# Tuning a minibinder against a DUF4783 protein

The target is a DUF4783 domain-containing protein from Flavobacterium alkalisoli.

Target sequence: MKKITLLLFLFLGLSSFAQENGVFVVSEGDKKITVVLDTKLPYLELNKPTLLKTYFENIDIKNSSSIARGLRKKEQCGDNCAAWELIIDEKGVVDGYFKITFYYELSGDRENKKMYVSIPVKD

Starting binder: MKNLTYEEIKELLEKIKKRPGLSNETKRFVESLIKKFSGKEREKYLEIVLSFIKDFFEVYPDFQ

Folding the sequences together gives this model.
Amino acid sequence: MKKITLLLFLFLGLSSFAQENGVFVVSEGDKKITVVLDTKLPYLELNKPTLLKTYFENIDIKNSSSIARGLRKKEQCGDNCAAWELIIDEKGVVDGYFKITFYYELSGDRENKKMYVSIPVKD
Amino acid sequence: MKNLTYEEIKELLEKIKKRPGLSNETKRFVESLIKKFSGKEREKYLEIVLSFIKDFFEVYPDFQ
């Protein structure tokens, strides 16, 4: 009983993604990636083109790769900003979420890292 | 990825680099991975390289 209750509280306490006004944030140390949906909705809709912007803090966007099914780069919107078009289908959805994975290089160490955001998908 | 040799992994990265429609940022990222995976410290990059290849081909299966 105590073990199960503790695990449930830990999982609930670890859900820290911000999902307000179509803004999704992930961070590790001083590295931060922010995804902003043009719809300002806290979810994506299947088969509907959505524009989004990705913002990188303390990450060199020039040596990065953003990977997701249906994601296409449209333009760079600043030194640390990229604009994308995203059209999701059911194949890209896992347990009601759509994942965007970001690969990037740490300067100085030449070490590579990844982070991801998971965005809810409307039924 | 079953029993891929280091050379087969490098060939997959070269294939990814040549994909039409790849962003310049992704091309540079892949070029950096190829350099790292061609050096003496390649073992420390094995996990992230395999992860990237898997994620890439799940999204762009037209090279499978």
């Amino acid at each position: 009983m105590k073990k199960i209750t503790l695990l449930l509280f830990l999982f609930l306490g670890l859900s820290s993604f911000a999902q307000e006004n179509g803004v999704f944030v992930v961070s590790e140390g001083d590295k931060k990636i922010t995804v902003v949906l043009d719809t300002k909705l806290p979810y994506l809709e299947l088969n509907k083109p959505t524009l989004l912007k990705t913002y990188f803090e303390n990450i060199d966007i020039k040596n990065s790769s953003s990977i997701a099914r249906g994601l296409r780069k449209k333009e760079q919107c600043g030194d640390n900003c990229a604009a994308w078009e995203l059209i999701i289908d059911e194949k890209g959805v896992v347990d009601g979420y759509f994942k965007i994975t970001f690969y990037y290089e740490l300067s100085g160490d030449r070490e590579n890292k990844k982070m991801y955001v998971s965005i809810p998908v409307k039924d | 990825m079953k029993n891929l040799t280091y050379e087969e992994i490098k060939e997959l990265l070269e294939k990814i680099k040549k994909r039409p429609g790849l962003s310049n940022e992704t091309k540079r990222f892949v070029e950096s991975l190829i350099k790292k995976f061609s050096g003496k410290e390649r073992e420390k990059y094995l996990e992230i390289v395999l992860s990237f290849i898997k994620d890439f081909f799940e999204v762009y299966p037209d090279f499978q």

Every structure and outcome here comes from computational prediction, not from measurement.

## Helices 2 and 3 against the target's strands

Should the binder carry E25L/F52Y, its predicted affinity holds about steady, so the starting design remains the current lead. On helix 2, L25 gives up glutamate's salt bridge to target K73 and simply rests against target K62 and K73. On helix 3, Y52 keeps the old ring contacts and adds a hydrogen bond to target S65, while binder T26 and R28 lose their hydrogen bonds to the target. Gains and losses may cancel.

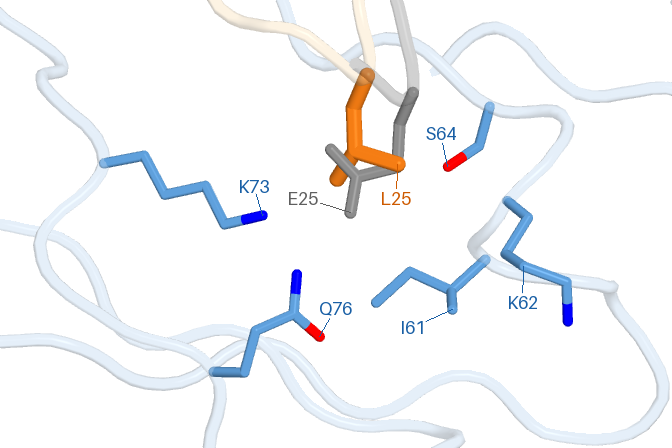
E25L beside target K62 and K73, with the old side chain gray, the new one orange and target residues blue. Dashes in these pictures mark polar contacts in a single prediction; a bond that most other predictions lack is treated as absent in the text.

Relative to the current lead, E25Y/F29Q is predicted to bind far worse. The variant cannot be placed reliably, so only the old contacts offer clues. Binder F29 lies across target N63, S64, S65, Y103 and Y104, and removing that ring along with the E25 salt bridge plausibly costs too much.

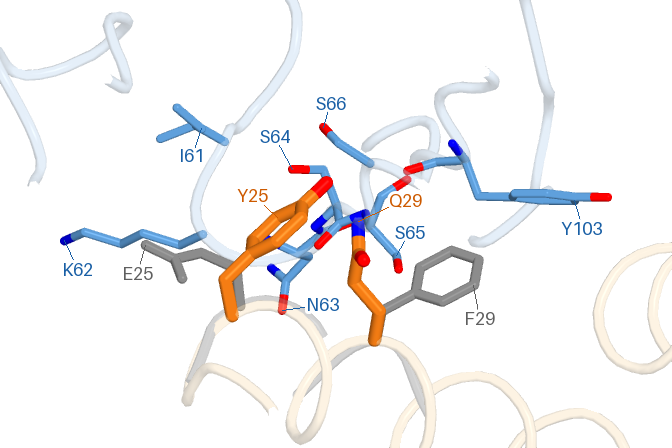
E25Y/F29Q overlaid on the earlier pose, near target K62, S65 and Y103.

L33K/V59L makes modelled binding much weaker. Binder L33 only grazes the target, whereas K33 forms a salt bridge with target E105. However, binder K36 loses its own bridge to E105, suggesting that the lysines compete. On helix 3, L59 still meets target A68 and R69 but loses I67.

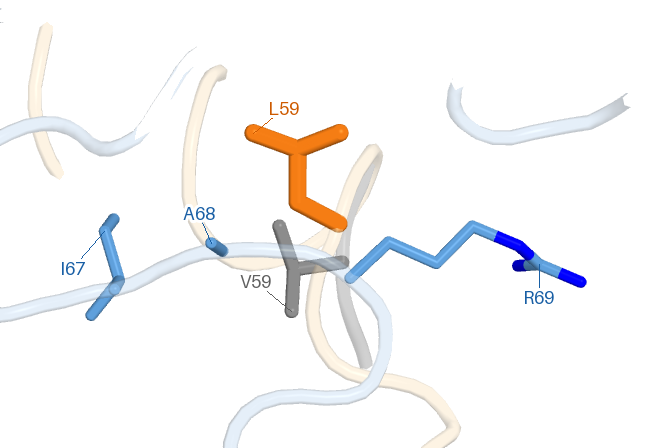
V59L beside target I67, A68 and R69.

## Along the face of helix 2

It seems from the prediction that E25K/K36R is unfavorable to binding. K25 hydrogen-bonds to target Q76 but puts a positive charge beside target K73, formerly a salt-bridge partner. R36 still reaches target R110 and N112, yet lacks lysine's bridge to E105. Conserving a charge does not necessarily conserve its interaction.

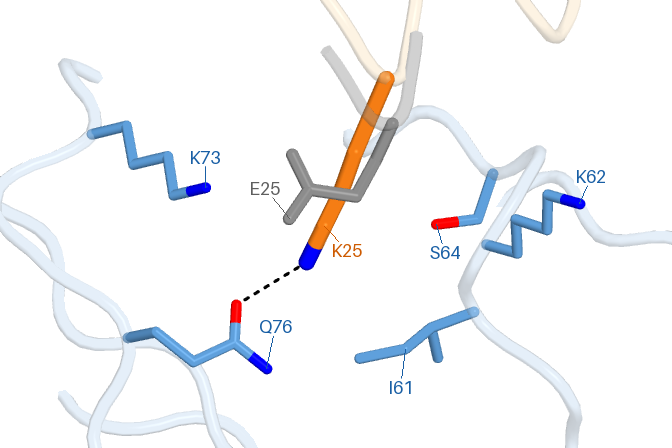
E25K beside target K62, K73 and Q76.

Should the binder carry F29Q/K36E, its affinity is expected to fall. Q29 exchanges aromatic packing against target Y103 and Y104 for hydrogen bonds, mostly to backbone. E36 has the same charge as target E105 and loses all of lysine's contacts. Polar groups must shed water to pair up, which may be why the new bonds do not compensate.

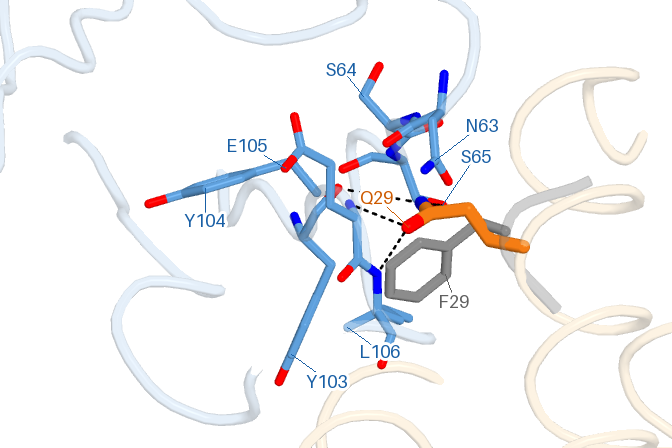
F29Q among target S64, S65, Y103 and L106.

Compared with the current lead, F29T/S51N is computed to bind far worse, and no dependable arrangement emerges. Threonine is probably too small to cover the patch under F29, while asparagine may disturb the hydrogen bonds from binder S51, on helix 3, to target Y103 and K114.

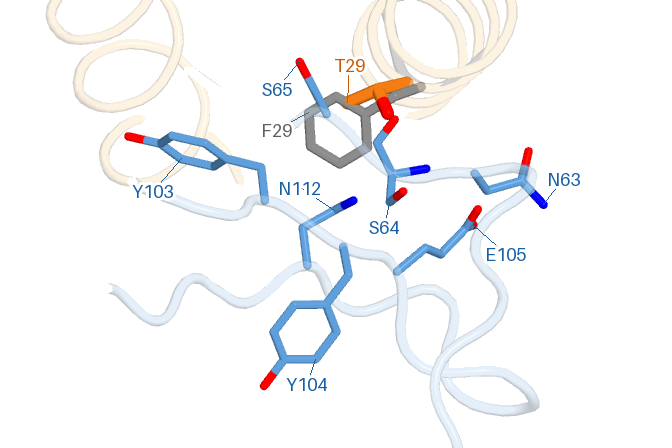
F29T superimposed on the earlier pose, near target S65, Y103 and Y104.

E25K/K36E makes predicted binding weaker. Both charges now match those of their former target partners, K73 and E105, and both side chains are left with only glancing contact. The binder shifts, and its S32 hydrogen-bonds to target N63 instead of E105. The net charge is unchanged, so placement appears to be what matters.

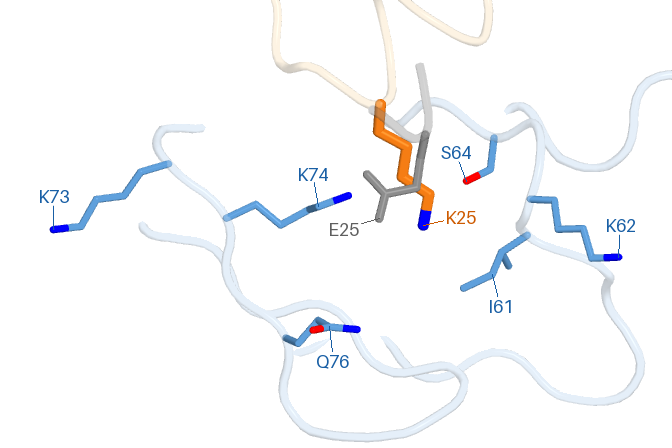
E25K near target I61, S64, K73 and K74.

## The rim of the interface

In the current lead, Y45K/F56R appears unfavorable to computed binding. On helix 3, K45 loses tyrosine's hydrogen bond to the backbone of target R110. R56 makes more contact with target I67 than F56 does, but a charged group may be a poor partner for that hydrophobic side chain.

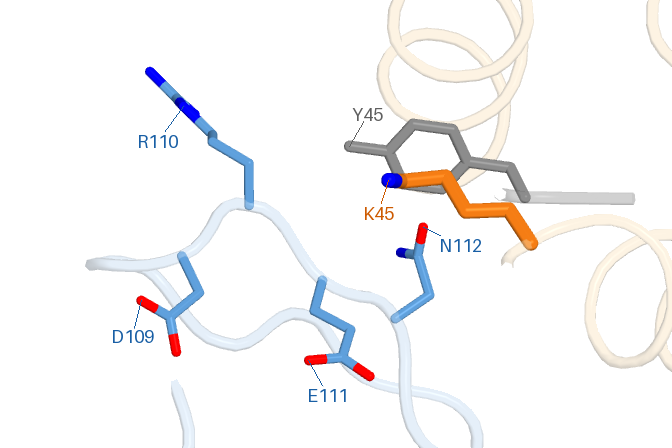
Y45K beside target D109, R110 and E111.

With R28K/F29Q, the binder's predicted affinity falls sharply. The shorter K28 loses arginine's hydrogen bond to the backbone of target K62, and Q29 again substitutes polar contacts for ring packing. Binder S32 and K36 also let go of target E105, so the disruption runs along helix 2.

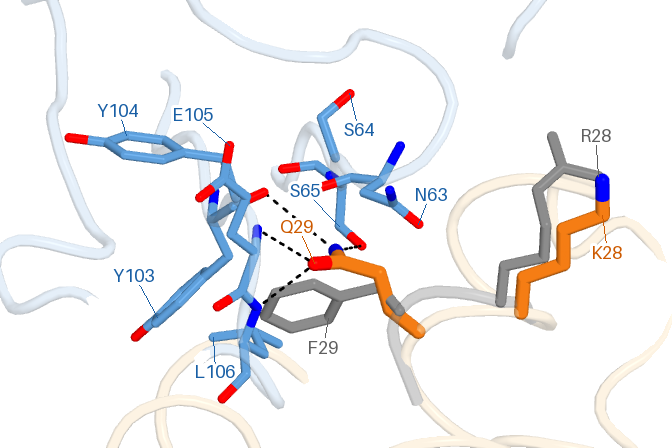
R28K/F29Q with target N63, S65, E105 and L106.

Relative to the current lead, E25N/V59A is predicted to bind better, and both mutations are carried forward. N25 trades the salt bridge with target K73 for a hydrogen bond to the backbone of target I61, while staying against K62. A59 touches only target A68, but binder F56 now settles against target I67, and binder Y60 bonds to the backbone of target L71. The smaller alanine may let its neighbors approach, though neither mutation is tested alone.

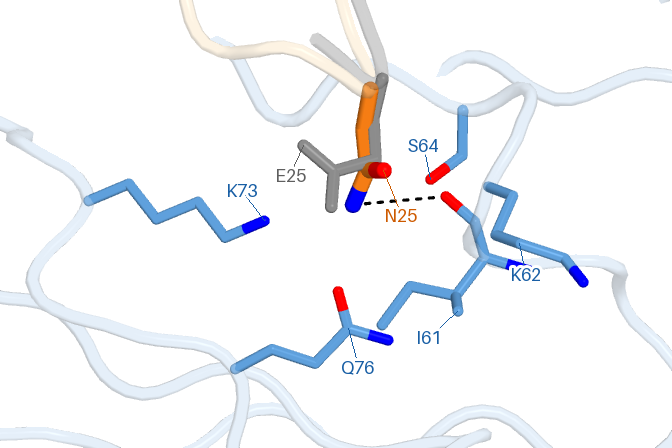
E25N beside target I61, K62 and K73.

## Around target Y103 and N112

F29S/I48M makes modelled binding much weaker than in the new lead. S29 bonds to the backbone of target N63 and S64 but offers none of the ring's broad packing. On helix 3, M48 keeps target Y103 and N112 while losing K113 and K114, which the branched isoleucine reaches. Thinner packing at both sites probably contributes.

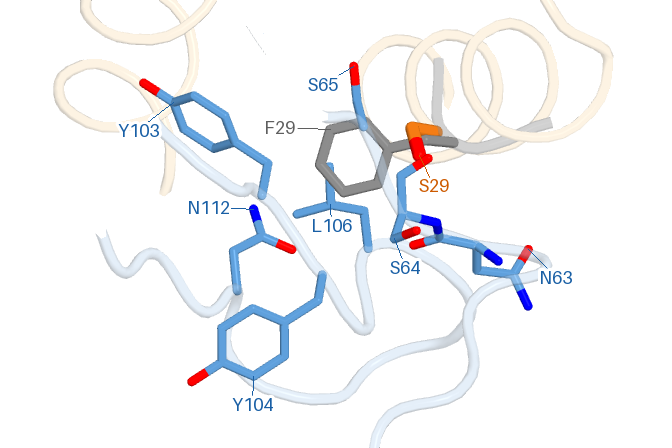
F29S beside target N63, S64 and Y103.

It seems that I48A/A59V is strongly unfavorable to predicted binding, leaving no trustworthy model of the complex. Alanine removes most of the side chain that fits against target Y103, N112, K113 and K114. Because the starting design accommodates V59, I48A is the likelier cause, although the reversion may add to the loss.

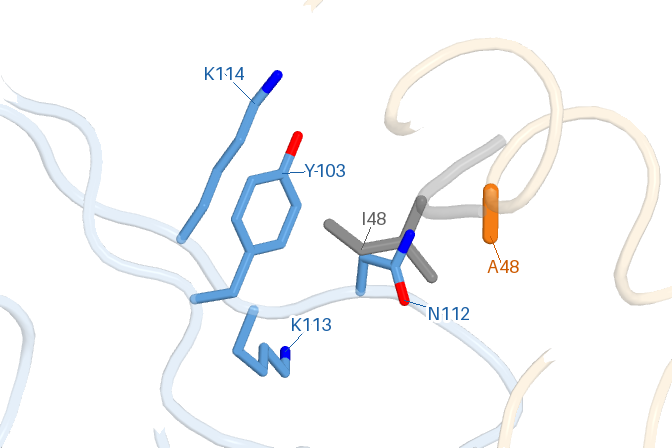
I48A with target Y103, N112, K113 and K114.

Should the binder carry K36F/F56R, its computed affinity drops steeply and its position on the target becomes uncertain. Phenylalanine cannot reproduce lysine's salt bridge to target E105 or its hydrogen bonds to target R110 and N112. Meanwhile, R56 brings charge to a hydrophobic contact with target I67. Either mismatch could be responsible.

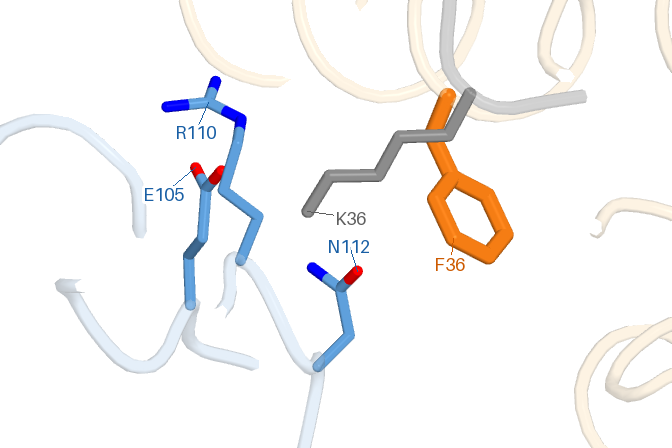
K36F laid onto the earlier pose, beside target E105, R110 and N112.

Against the current lead, I48A/F52W is expected to bind far worse. A48 touches target E111 in place of isoleucine's partners. W52 preserves the contacts with target I67 and Y103, but binder N25, T26 and F29 all lose some packing. A larger ring nearby apparently cannot make up for the missing bulk at position 48.

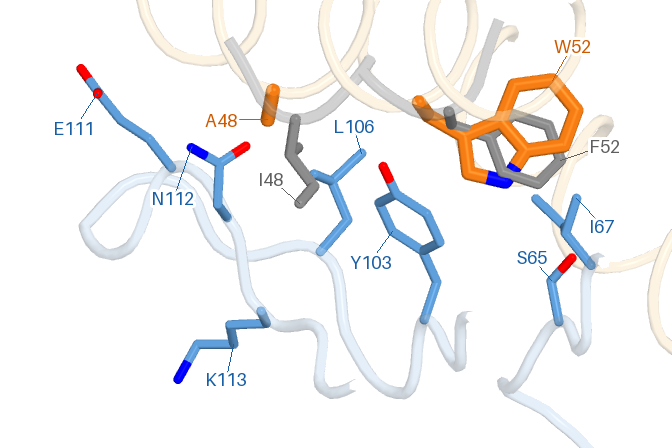
I48A/F52W with target I67, Y103, E111 and N112.

K17A/F52Y makes predicted binding stronger, and this variant becomes the current lead. Y52 retains the contacts with target I67 and Y103 and adds a hydrogen bond to target S65, while binder D55 gains packing against I67. Position 17, on helix 1, has no lasting target contact before or after. The tyrosine hydroxyl is thus the more visible explanation, but an effect of K17A is not excluded, and the neutral result of E25L/F52Y suggests that context matters.

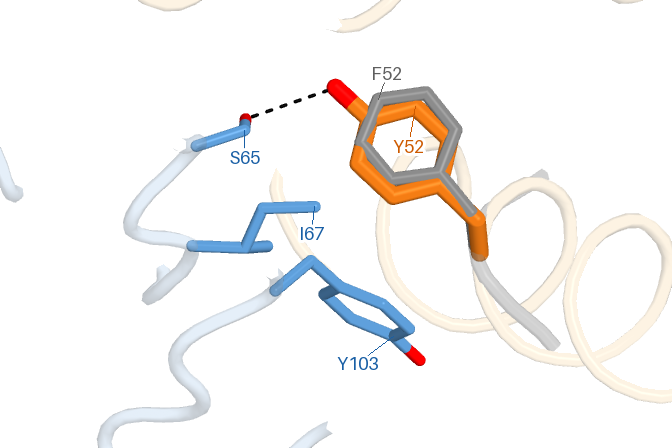
F52Y beside target S65, I67 and Y103.

Placed in the current lead, S23D/I48Y seems inconsequential for modelled binding and is not kept. Binder loop residue 23 lies against target K73 either way, with no salt bridge from aspartate. Y48 stays on target Y103 and N112, exchanges K114 for K113, and bonds to the backbone of Y104 and K113. The site appears to tolerate a large ring without clearly rewarding it.

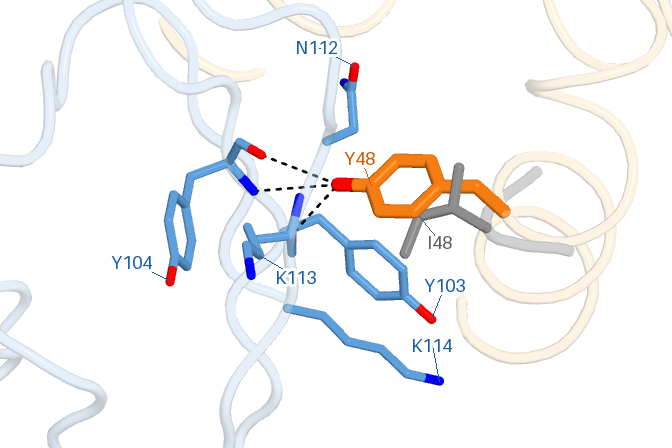
I48Y among target Y103, Y104, N112 and K113.

## Polar edges and the binder's outer surface

If the binder takes on N25F/S32Q, its predicted affinity falls. F25 spreads over target I61, K62, K73 and Q76 but forfeits asparagine's hydrogen bond to the target backbone. The longer Q32 loses serine's bonds to target E105 and R110, and binder T26 loses its backbone pairing with target S64. Extra packing on this largely polar surface seems a poor exchange for well-placed hydrogen bonds.

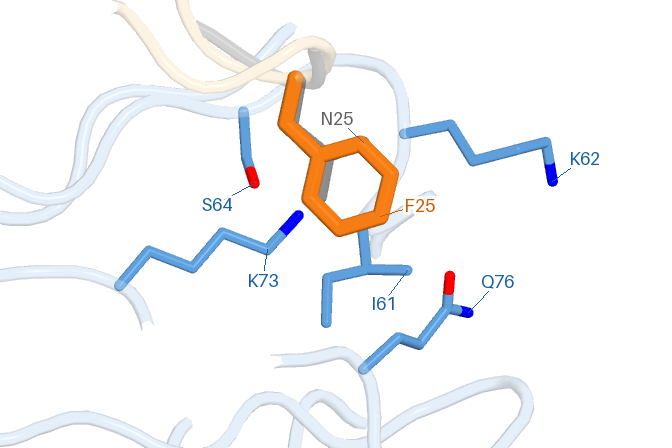
N25F beside target I61, K62, K73 and Q76.

Relative to the current lead, K2S/Y6D is predicted to bind about the same and is not adopted. These positions, in the binder's opening loop and helix 1, make no persistent contact with the target in either form, which fits the outcome.

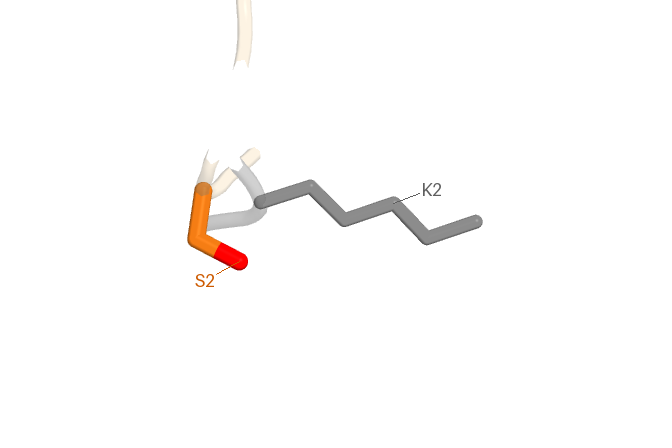
K2S, with no target residue near enough to draw.

S32K/F56Y makes computed binding little different, so the current lead stands. K32 replaces serine's hydrogen bonds with a salt bridge to target E105. Binder K36 loses its hold on target R110 as binder Y45 gains one, which may amount to an even trade. Y56 rests against target I67 just as phenylalanine does.

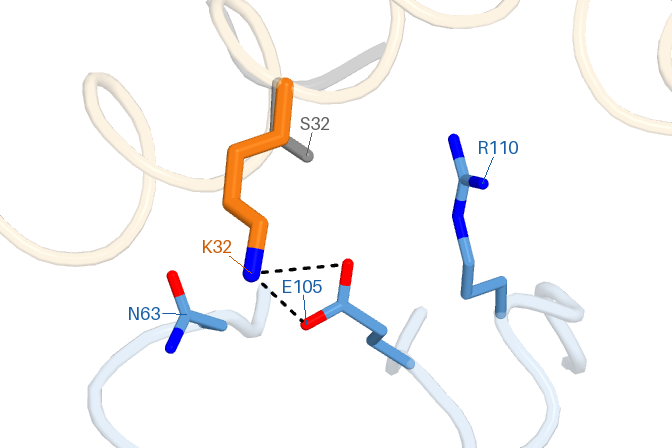
S32K beside target N63, E105 and R110.

## The interface as a whole

The best design overall carries K17A/E25N/F52Y/V59A. It is predicted to bind far better than the starting design, and its interface is modelled with confidence.

Final binder: MKNLTYEEIKELLEKIAKRPGLSNNTKRFVESLIKKFSGKEREKYLEIVLSYIKDFFEAYPDFQ

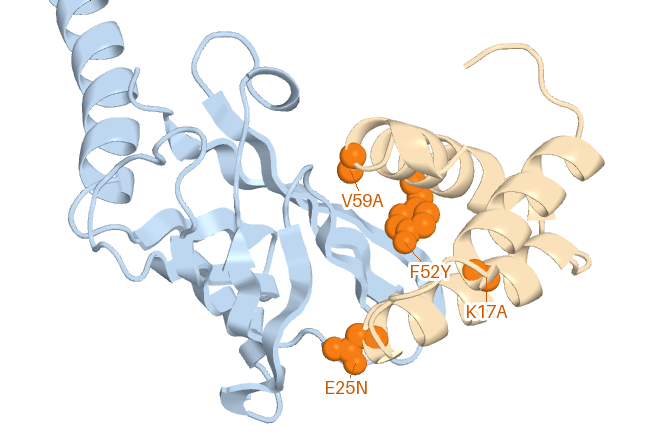
The final complex, with the target pale blue, the binder pale orange and side chains that differ from the start as orange spheres.

The predictions favor a center of substantial side chains gathered around target S65, I67 and Y103. That means phenylalanine at binder position 29, a bulky residue such as isoleucine or tyrosine at 48, and an aromatic ring at 52, where tyrosine can also bond to target S65. Binder S51 and D55 add hydrogen bonds to target Y103. Toward the end of helix 3, the favored designs have phenylalanine or tyrosine at 56 and a small alanine at 59.

Along helix 2, the predictions favor polar groups of the appropriate reach: N25 and R28 for the backbone of target I61 and K62, T26 for target S64 and S65, and serine or lysine at 32, together with K36, for target E105.

Because the mutations come in pairs, lessons about single positions remain inferences. With that caution, the predictions argue against polar replacements for binder F29, alanine at 48, lysine at 25, arginine at 56 and the replacement of K36. They also give little reason to add a contact when it displaces one the binder already makes.